Student: The target is translation initiation factor 1A from Thermoproteaceae: MARLRIINFYRSAYCSAMSEFRLPGEGEILGKVIEMLGDGRFKVICADGQIRVARLPGRLRRRLWLKAGDYVIVALWDFDREKGDIVHKYEKRDVEELKRRGFAEAIEALDSYA

The starting nanobody is: QVQLVESGGGLVQAGGSLRLSCAASGFTFKQIARTWYRQAPGKEREWVAAIFIKNGSTHYADSVKGRFTISRDNAKNTVYLQMNSLKPEDTAVYYCNVIAVDEGKSVYQYWGQGTQVTVSA

Tutor: Every structure and binding outcome here is a computer prediction, not a measurement.

Student: Numbering each chain sequentially, does editing the binder's Phe52 to Trp strengthen or weaken binding?

Tutor: It is predicted to strengthen it greatly, and the edit is kept. In CDR2, either ring lies against the target's Ile45, Ala47, Gly49, Ala109 and Leu110. Tryptophan also donates a hydrogen bond to the backbone of Ala47, which phenylalanine cannot. That bond and a broader ring on a nonpolar patch probably explain the gain.

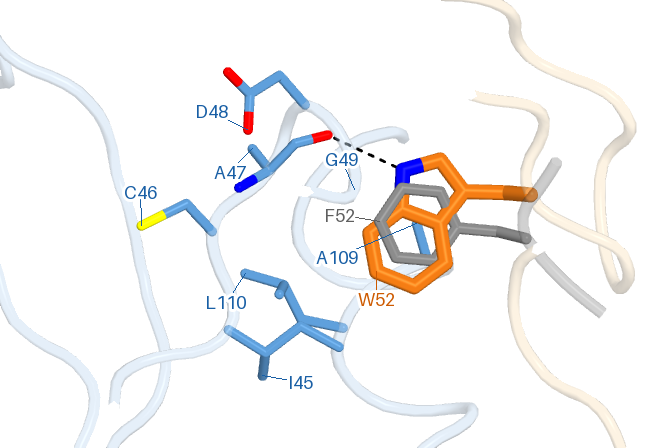
Phe52 to Trp, with the old side chain gray, the new one orange, and target residues, including Ile45, Ala47 and Leu110, blue. In every panel, a dashed line is a polar contact in that particular model; the text follows the consensus of the predictions, so the two can differ.

Student: What is the verdict on adding Ile32 to Leu and Lys54 to Val: tighter, looser or the same?

Tutor: Tighter, as modelled, so both carry forward. Leu32 in CDR1 rests on the target's Ser112 and Tyr113, as isoleucine does. Val54 in CDR2 keeps lysine's contact with target Glu108 and adds Ser112. The pair may fit this helix better, but neither edit can be credited alone.

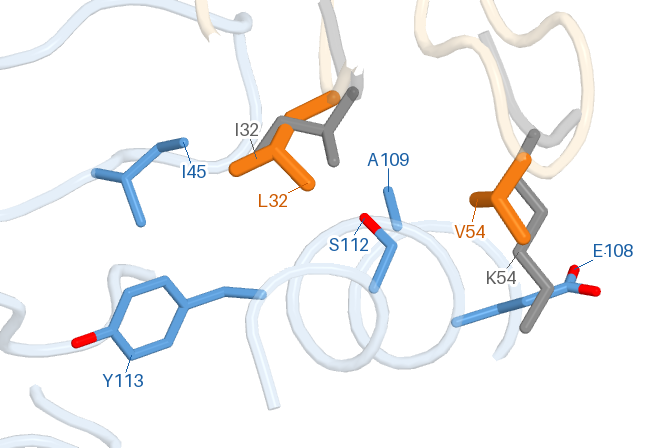
Ile32 to Leu and Lys54 to Val, near target Glu108, Ser112 and Tyr113.

Student: Tell me plainly, do Leu32 to Met and Val54 to Ala help or harm?

Tutor: They harm predicted binding and are dropped. Methionine leaves the target's Ser112 and Tyr113 for Ile45 and Leu110, while the smaller alanine keeps Ser112 but loses Glu108. Either change could be responsible.

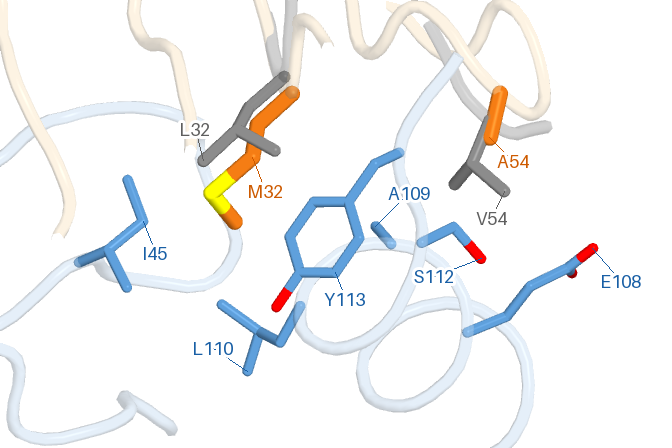
Leu32 to Met and Val54 to Ala, with target Ile45, Glu108, Leu110, Ser112 and Tyr113.

Student: Is binding stronger or weaker with Thr35 to Ile and Ile99 to Phe?

Tutor: It is predicted to be much weaker, and the binder sits differently. Position 99 in CDR3 moves from the target's strand residue Ile51 to the helix at Glu105, Glu108 and Ala109. Position 35 in CDR1 grazes target Ser112 instead of Gly49. The added bulk may not fit the earlier arrangement.

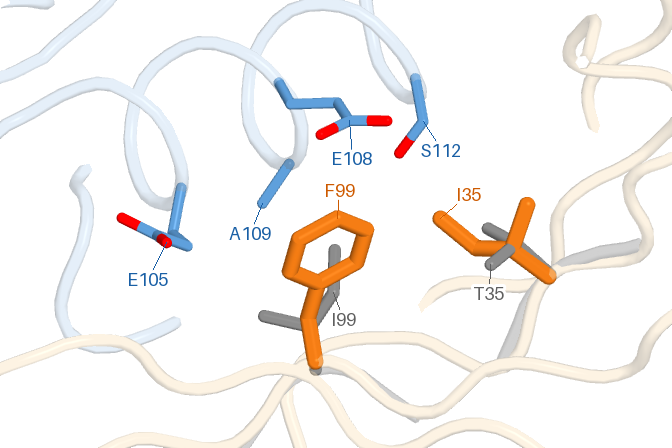
Thr35 to Ile and Ile99 to Phe, with the old binder laid onto the new pose near target Glu105, Glu108, Ala109 and Ser112.

Student: Tighter, looser or the same for Ser57 to Arg?

Tutor: Looser, by prediction. Both side chains reach from CDR2 to the target's Glu105, and arginine adds a salt bridge, while binder Asn55 stops packing against target Glu108. The bridge may not repay the cost of immobilizing a long side chain and disturbing its neighbor.

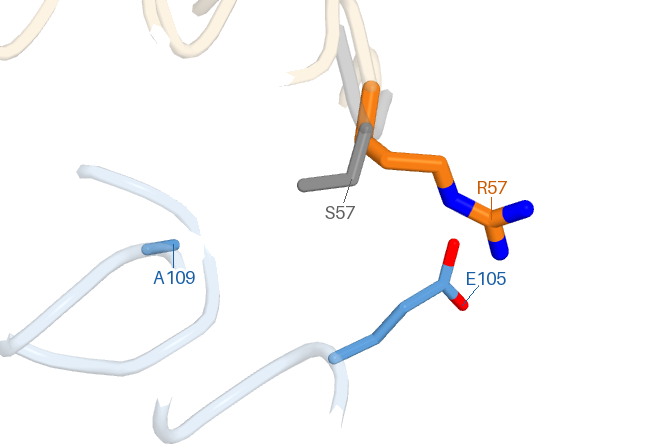
Ser57 to Arg, beside target Glu105 and Ala109.

Student: Does Asn55 to Asp help or harm?

Tutor: It harms computed binding badly. Asn55 in CDR2 hydrogen-bonds to the target's Glu108 and the backbone of Glu105. Aspartate has no amide hydrogens to donate and puts a negative charge near Glu105, so lost bonds and repulsion are the likely causes.

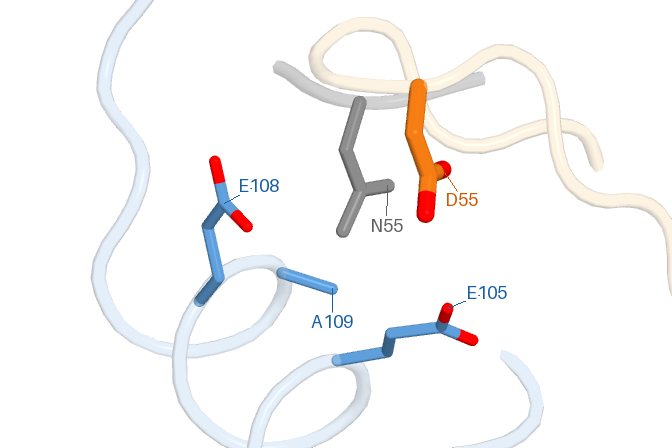
Asn55 to Asp, with target Glu105, Glu108 and Ala109.

Student: Would Leu32 to Ser strengthen or weaken binding?

Tutor: It is expected to weaken it greatly. Serine still touches the target's Tyr113 but replaces packing on Ser112 with a hydrogen bond, and binder Lys105 no longer packs against Tyr113. A small polar group seems a poor substitute for leucine's nonpolar surface.

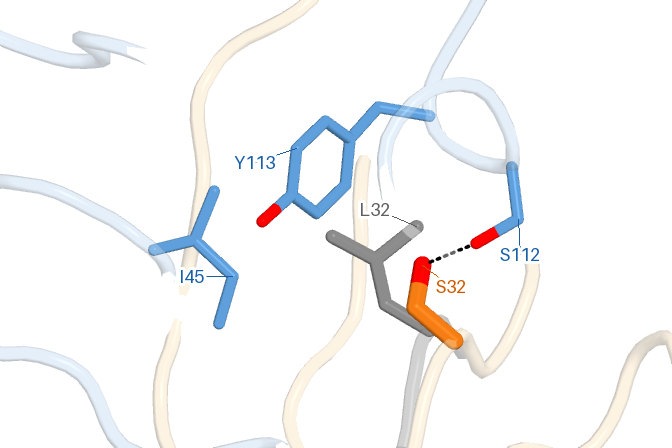
Leu32 to Ser, near target Ile45, Ser112 and Tyr113.

Student: Your verdict on Val101 to Ile?

Tutor: Looser in the prediction. Either residue touches the target's Tyr113, but with isoleucine the CDR3 neighbors Lys105 and Val107 lose their packing on it. The extra carbon may crowd residues that share this tyrosine.

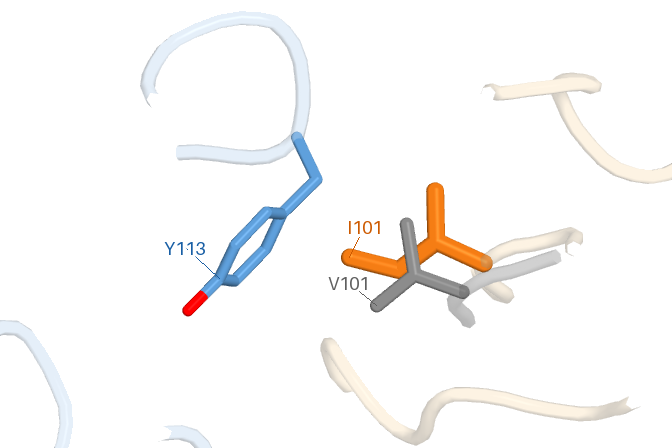
Val101 to Ile, beside target Tyr113.

Student: Is Ala50 to Tyr a help or a harm?

Tutor: A large predicted harm. Ala50 in CDR2 only brushes the target's Asp48 and Gly49. With tyrosine the binder cannot be placed reliably, so there are no new contacts to interpret. There may simply be no room for a ring.

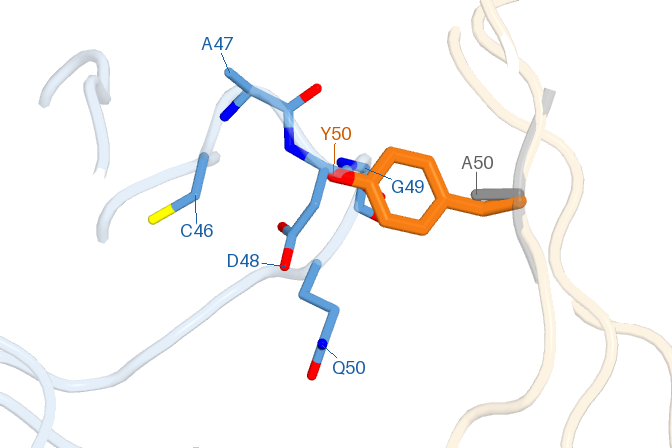
Ala50 to Tyr, laid onto the earlier design's pose beside target Asp48, Gly49 and Gln50.

Student: Do Lys30 to Arg and Lys105 to Arg strengthen or weaken binding?

Tutor: They are predicted to strengthen it, joining Leu32, Trp52 and Val54 in the best design so far. In CDR1, Arg30 gives up packing on target Ser112 but keeps the hydrogen bond to its backbone and adds one to that of Tyr113. In CDR3, Arg105 loses lysine's hydrogen bonds to target Tyr113 and Ala114 but lies against both. Arginine's broad, flat tip may suit this end of the target, though the two contributions cannot be separated.

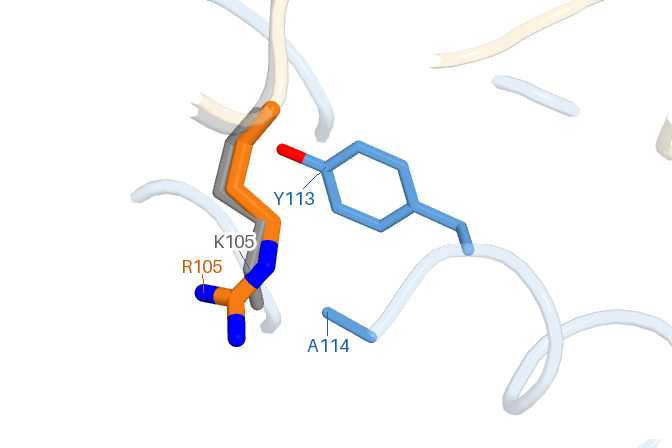
Lys105 to Arg, with target Tyr113 and Ala114.

Student: From there, are Leu32 to Ile and Arg105 to Gly tighter, looser or the same?

Tutor: Far looser, as computed. Isoleucine keeps leucine's contacts with the target's Ser112 and Tyr113, whereas glycine loses Ala114 and hardly reaches Tyr113. That suggests the missing arginine matters, although isoleucine may contribute.

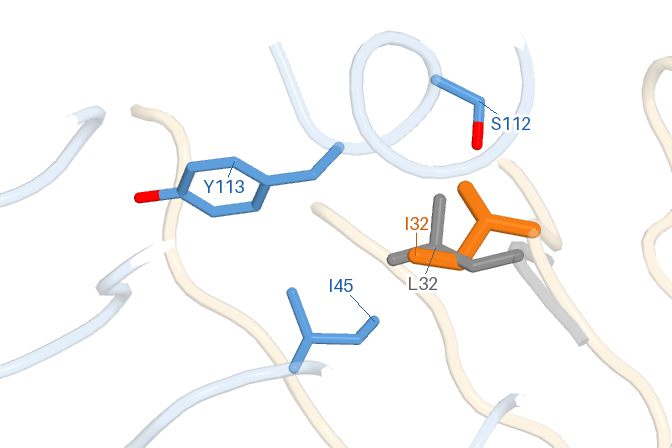
Leu32 to Ile, near target Ile45, Ser112 and Tyr113.

Student: Plainly, do Leu32 to Lys and Arg105 to Ile help or harm?

Tutor: They harm predicted binding severely. No trustworthy arrangement emerges, so new contacts cannot explain it. Leu32 and Arg105 together cover the target's Ser112 through Ala114, and adding a charge at one while shortening the other might undo that fit.

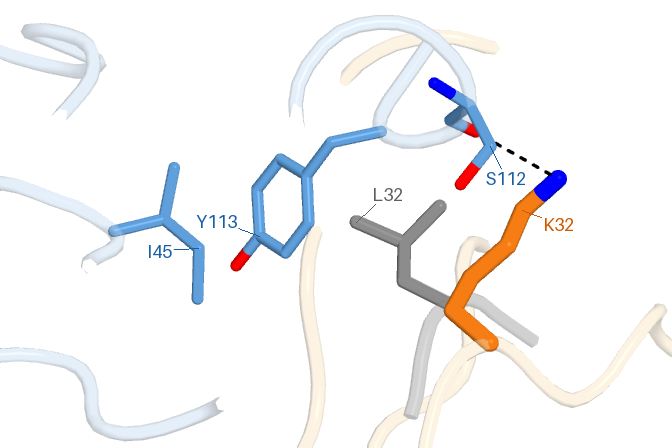
Leu32 to Lys, with target Ile45, Ser112 and Tyr113.

Student: Does Gln109 to Asn make binding stronger or weaker?

Tutor: Weaker, according to the prediction. Gln109 in CDR3 rests on the target's Ile51, which the shorter asparagine only skims. Reach probably matters, even though binder Val107 picks up a contact with Ile51.

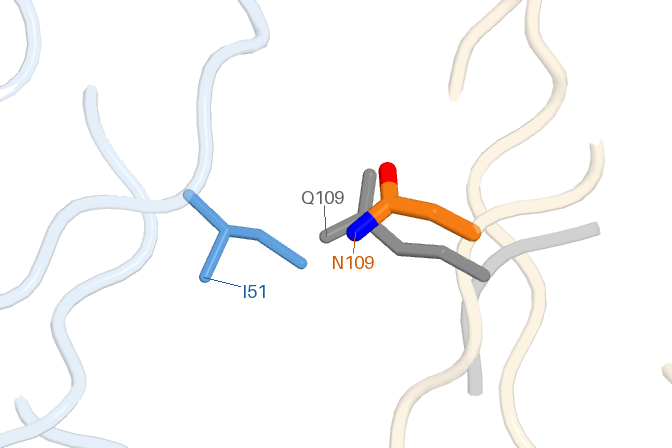
Gln109 to Asn, beside target Ile51.

Student: And the verdict on Leu32 to Phe?

Tutor: Much looser, as modelled. The ring keeps the target's Ser112 and Tyr113 and adds Ile45 and Leu110. However, binder Arg30 loses its hydrogen bond to Tyr113, and Arg105 its packing there. The larger residue seems to gain contacts at its neighbors' expense.

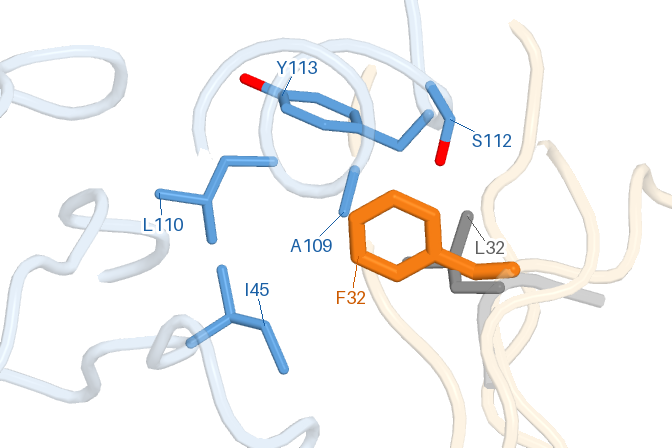
Leu32 to Phe, among target Ile45, Leu110, Ser112 and Tyr113.

Student: Do Val54 to Leu and Ser57 to Arg help or harm?

Tutor: They do great harm to predicted binding. Leucine adds target Glu108 to valine's contact with Ser112, and arginine again forms a salt bridge with Glu105. Meanwhile, binder Asn55 and Arg30 lose their hydrogen bonds to Glu108 and Ser112, respectively. Arg57 is unfavorable alone in an earlier design, but leucine's share is uncertain.

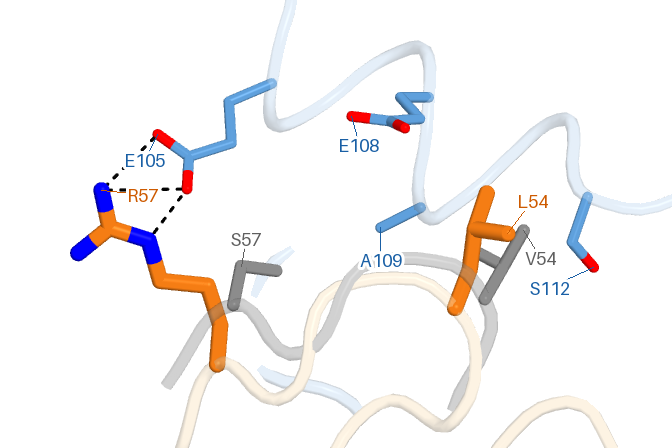
Val54 to Leu and Ser57 to Arg, near target Glu105, Glu108 and Ser112.

Student: Would Arg30 to Gly with Arg105 to Tyr strengthen or weaken binding?

Tutor: The pair is expected to weaken it sharply. Glycine loses the hydrogen bonds to the target's backbone at Ser112 and Tyr113, and tyrosine keeps Tyr113 but not Ala114. A new backbone hydrogen bond between binder Gln31 and target Ala114 apparently cannot compensate.

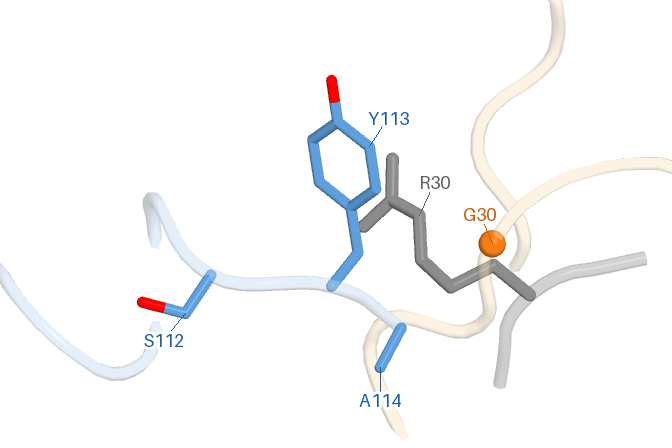
Arg30 to Gly, with target Ser112, Tyr113 and Ala114.

Student: Tighter, looser or the same with Val101 to Tyr?

Tutor: Far looser, by prediction. Position 101 still touches the target's Tyr113, but binder Arg30 loses its bond to that residue, and Arg105 comes away from both Tyr113 and Ala114. As with isoleucine here, crowding is a plausible cause.

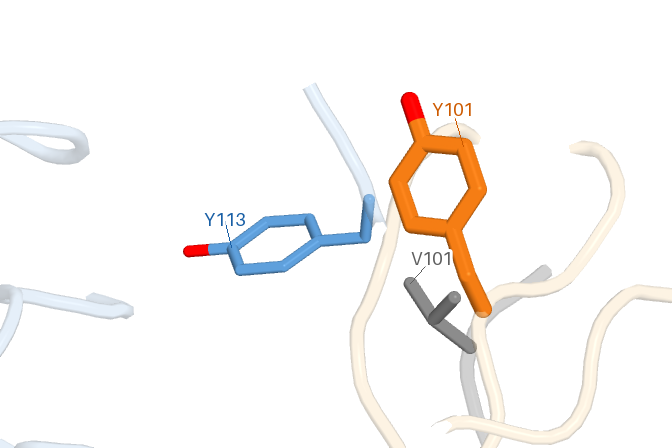
Val101 to Tyr, beside target Tyr113.

Student: Which design is best overall?

Tutor: The one combining Lys30 to Arg, Ile32 to Leu, Phe52 to Trp, Lys54 to Val and Lys105 to Arg. It is predicted to bind far better than the start, with a confidently modelled interface.

Its sequence is: QVQLVESGGGLVQAGGSLRLSCAASGFTFRQLARTWYRQAPGKEREWVAAIWIVNGSTHYADSVKGRFTISRDNAKNTVYLQMNSLKPEDTAVYYCNVIAVDEGRSVYQYWGQGTQVTVSA

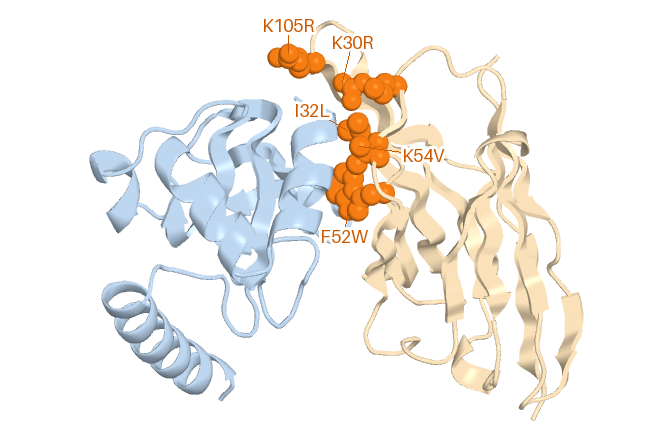
The final complex, with the target pale blue, the binder pale orange, and side chains that differ from the start as orange spheres.

Student: What does this target want from a binder?

Tutor: The predictions favor tryptophan at binder position 52, covering the target's nonpolar patch around Ile45 and Leu110 and bonding to the backbone of Ala47. Beside the target's acidic Glu105 and Glu108, they favor a neutral hydrogen-bond donor, Asn55, and a small Ser57. Binder Gln109 supplies the reach to join Ile99 on target Ile51.

Around the target's Ser112 through Ala114, they favor moderately sized nonpolar residues, Leu32, Val54 and Val101, with arginines at 30 and 105. The evidence for positions 30, 54 and 105 comes only from paired edits.

They disfavor a negative charge at 55, serine or phenylalanine at 32, a large ring at 50 and extra bulk at 101. Even an added salt bridge or wider packing can come with weaker predicted binding when neighboring residues lose their hold.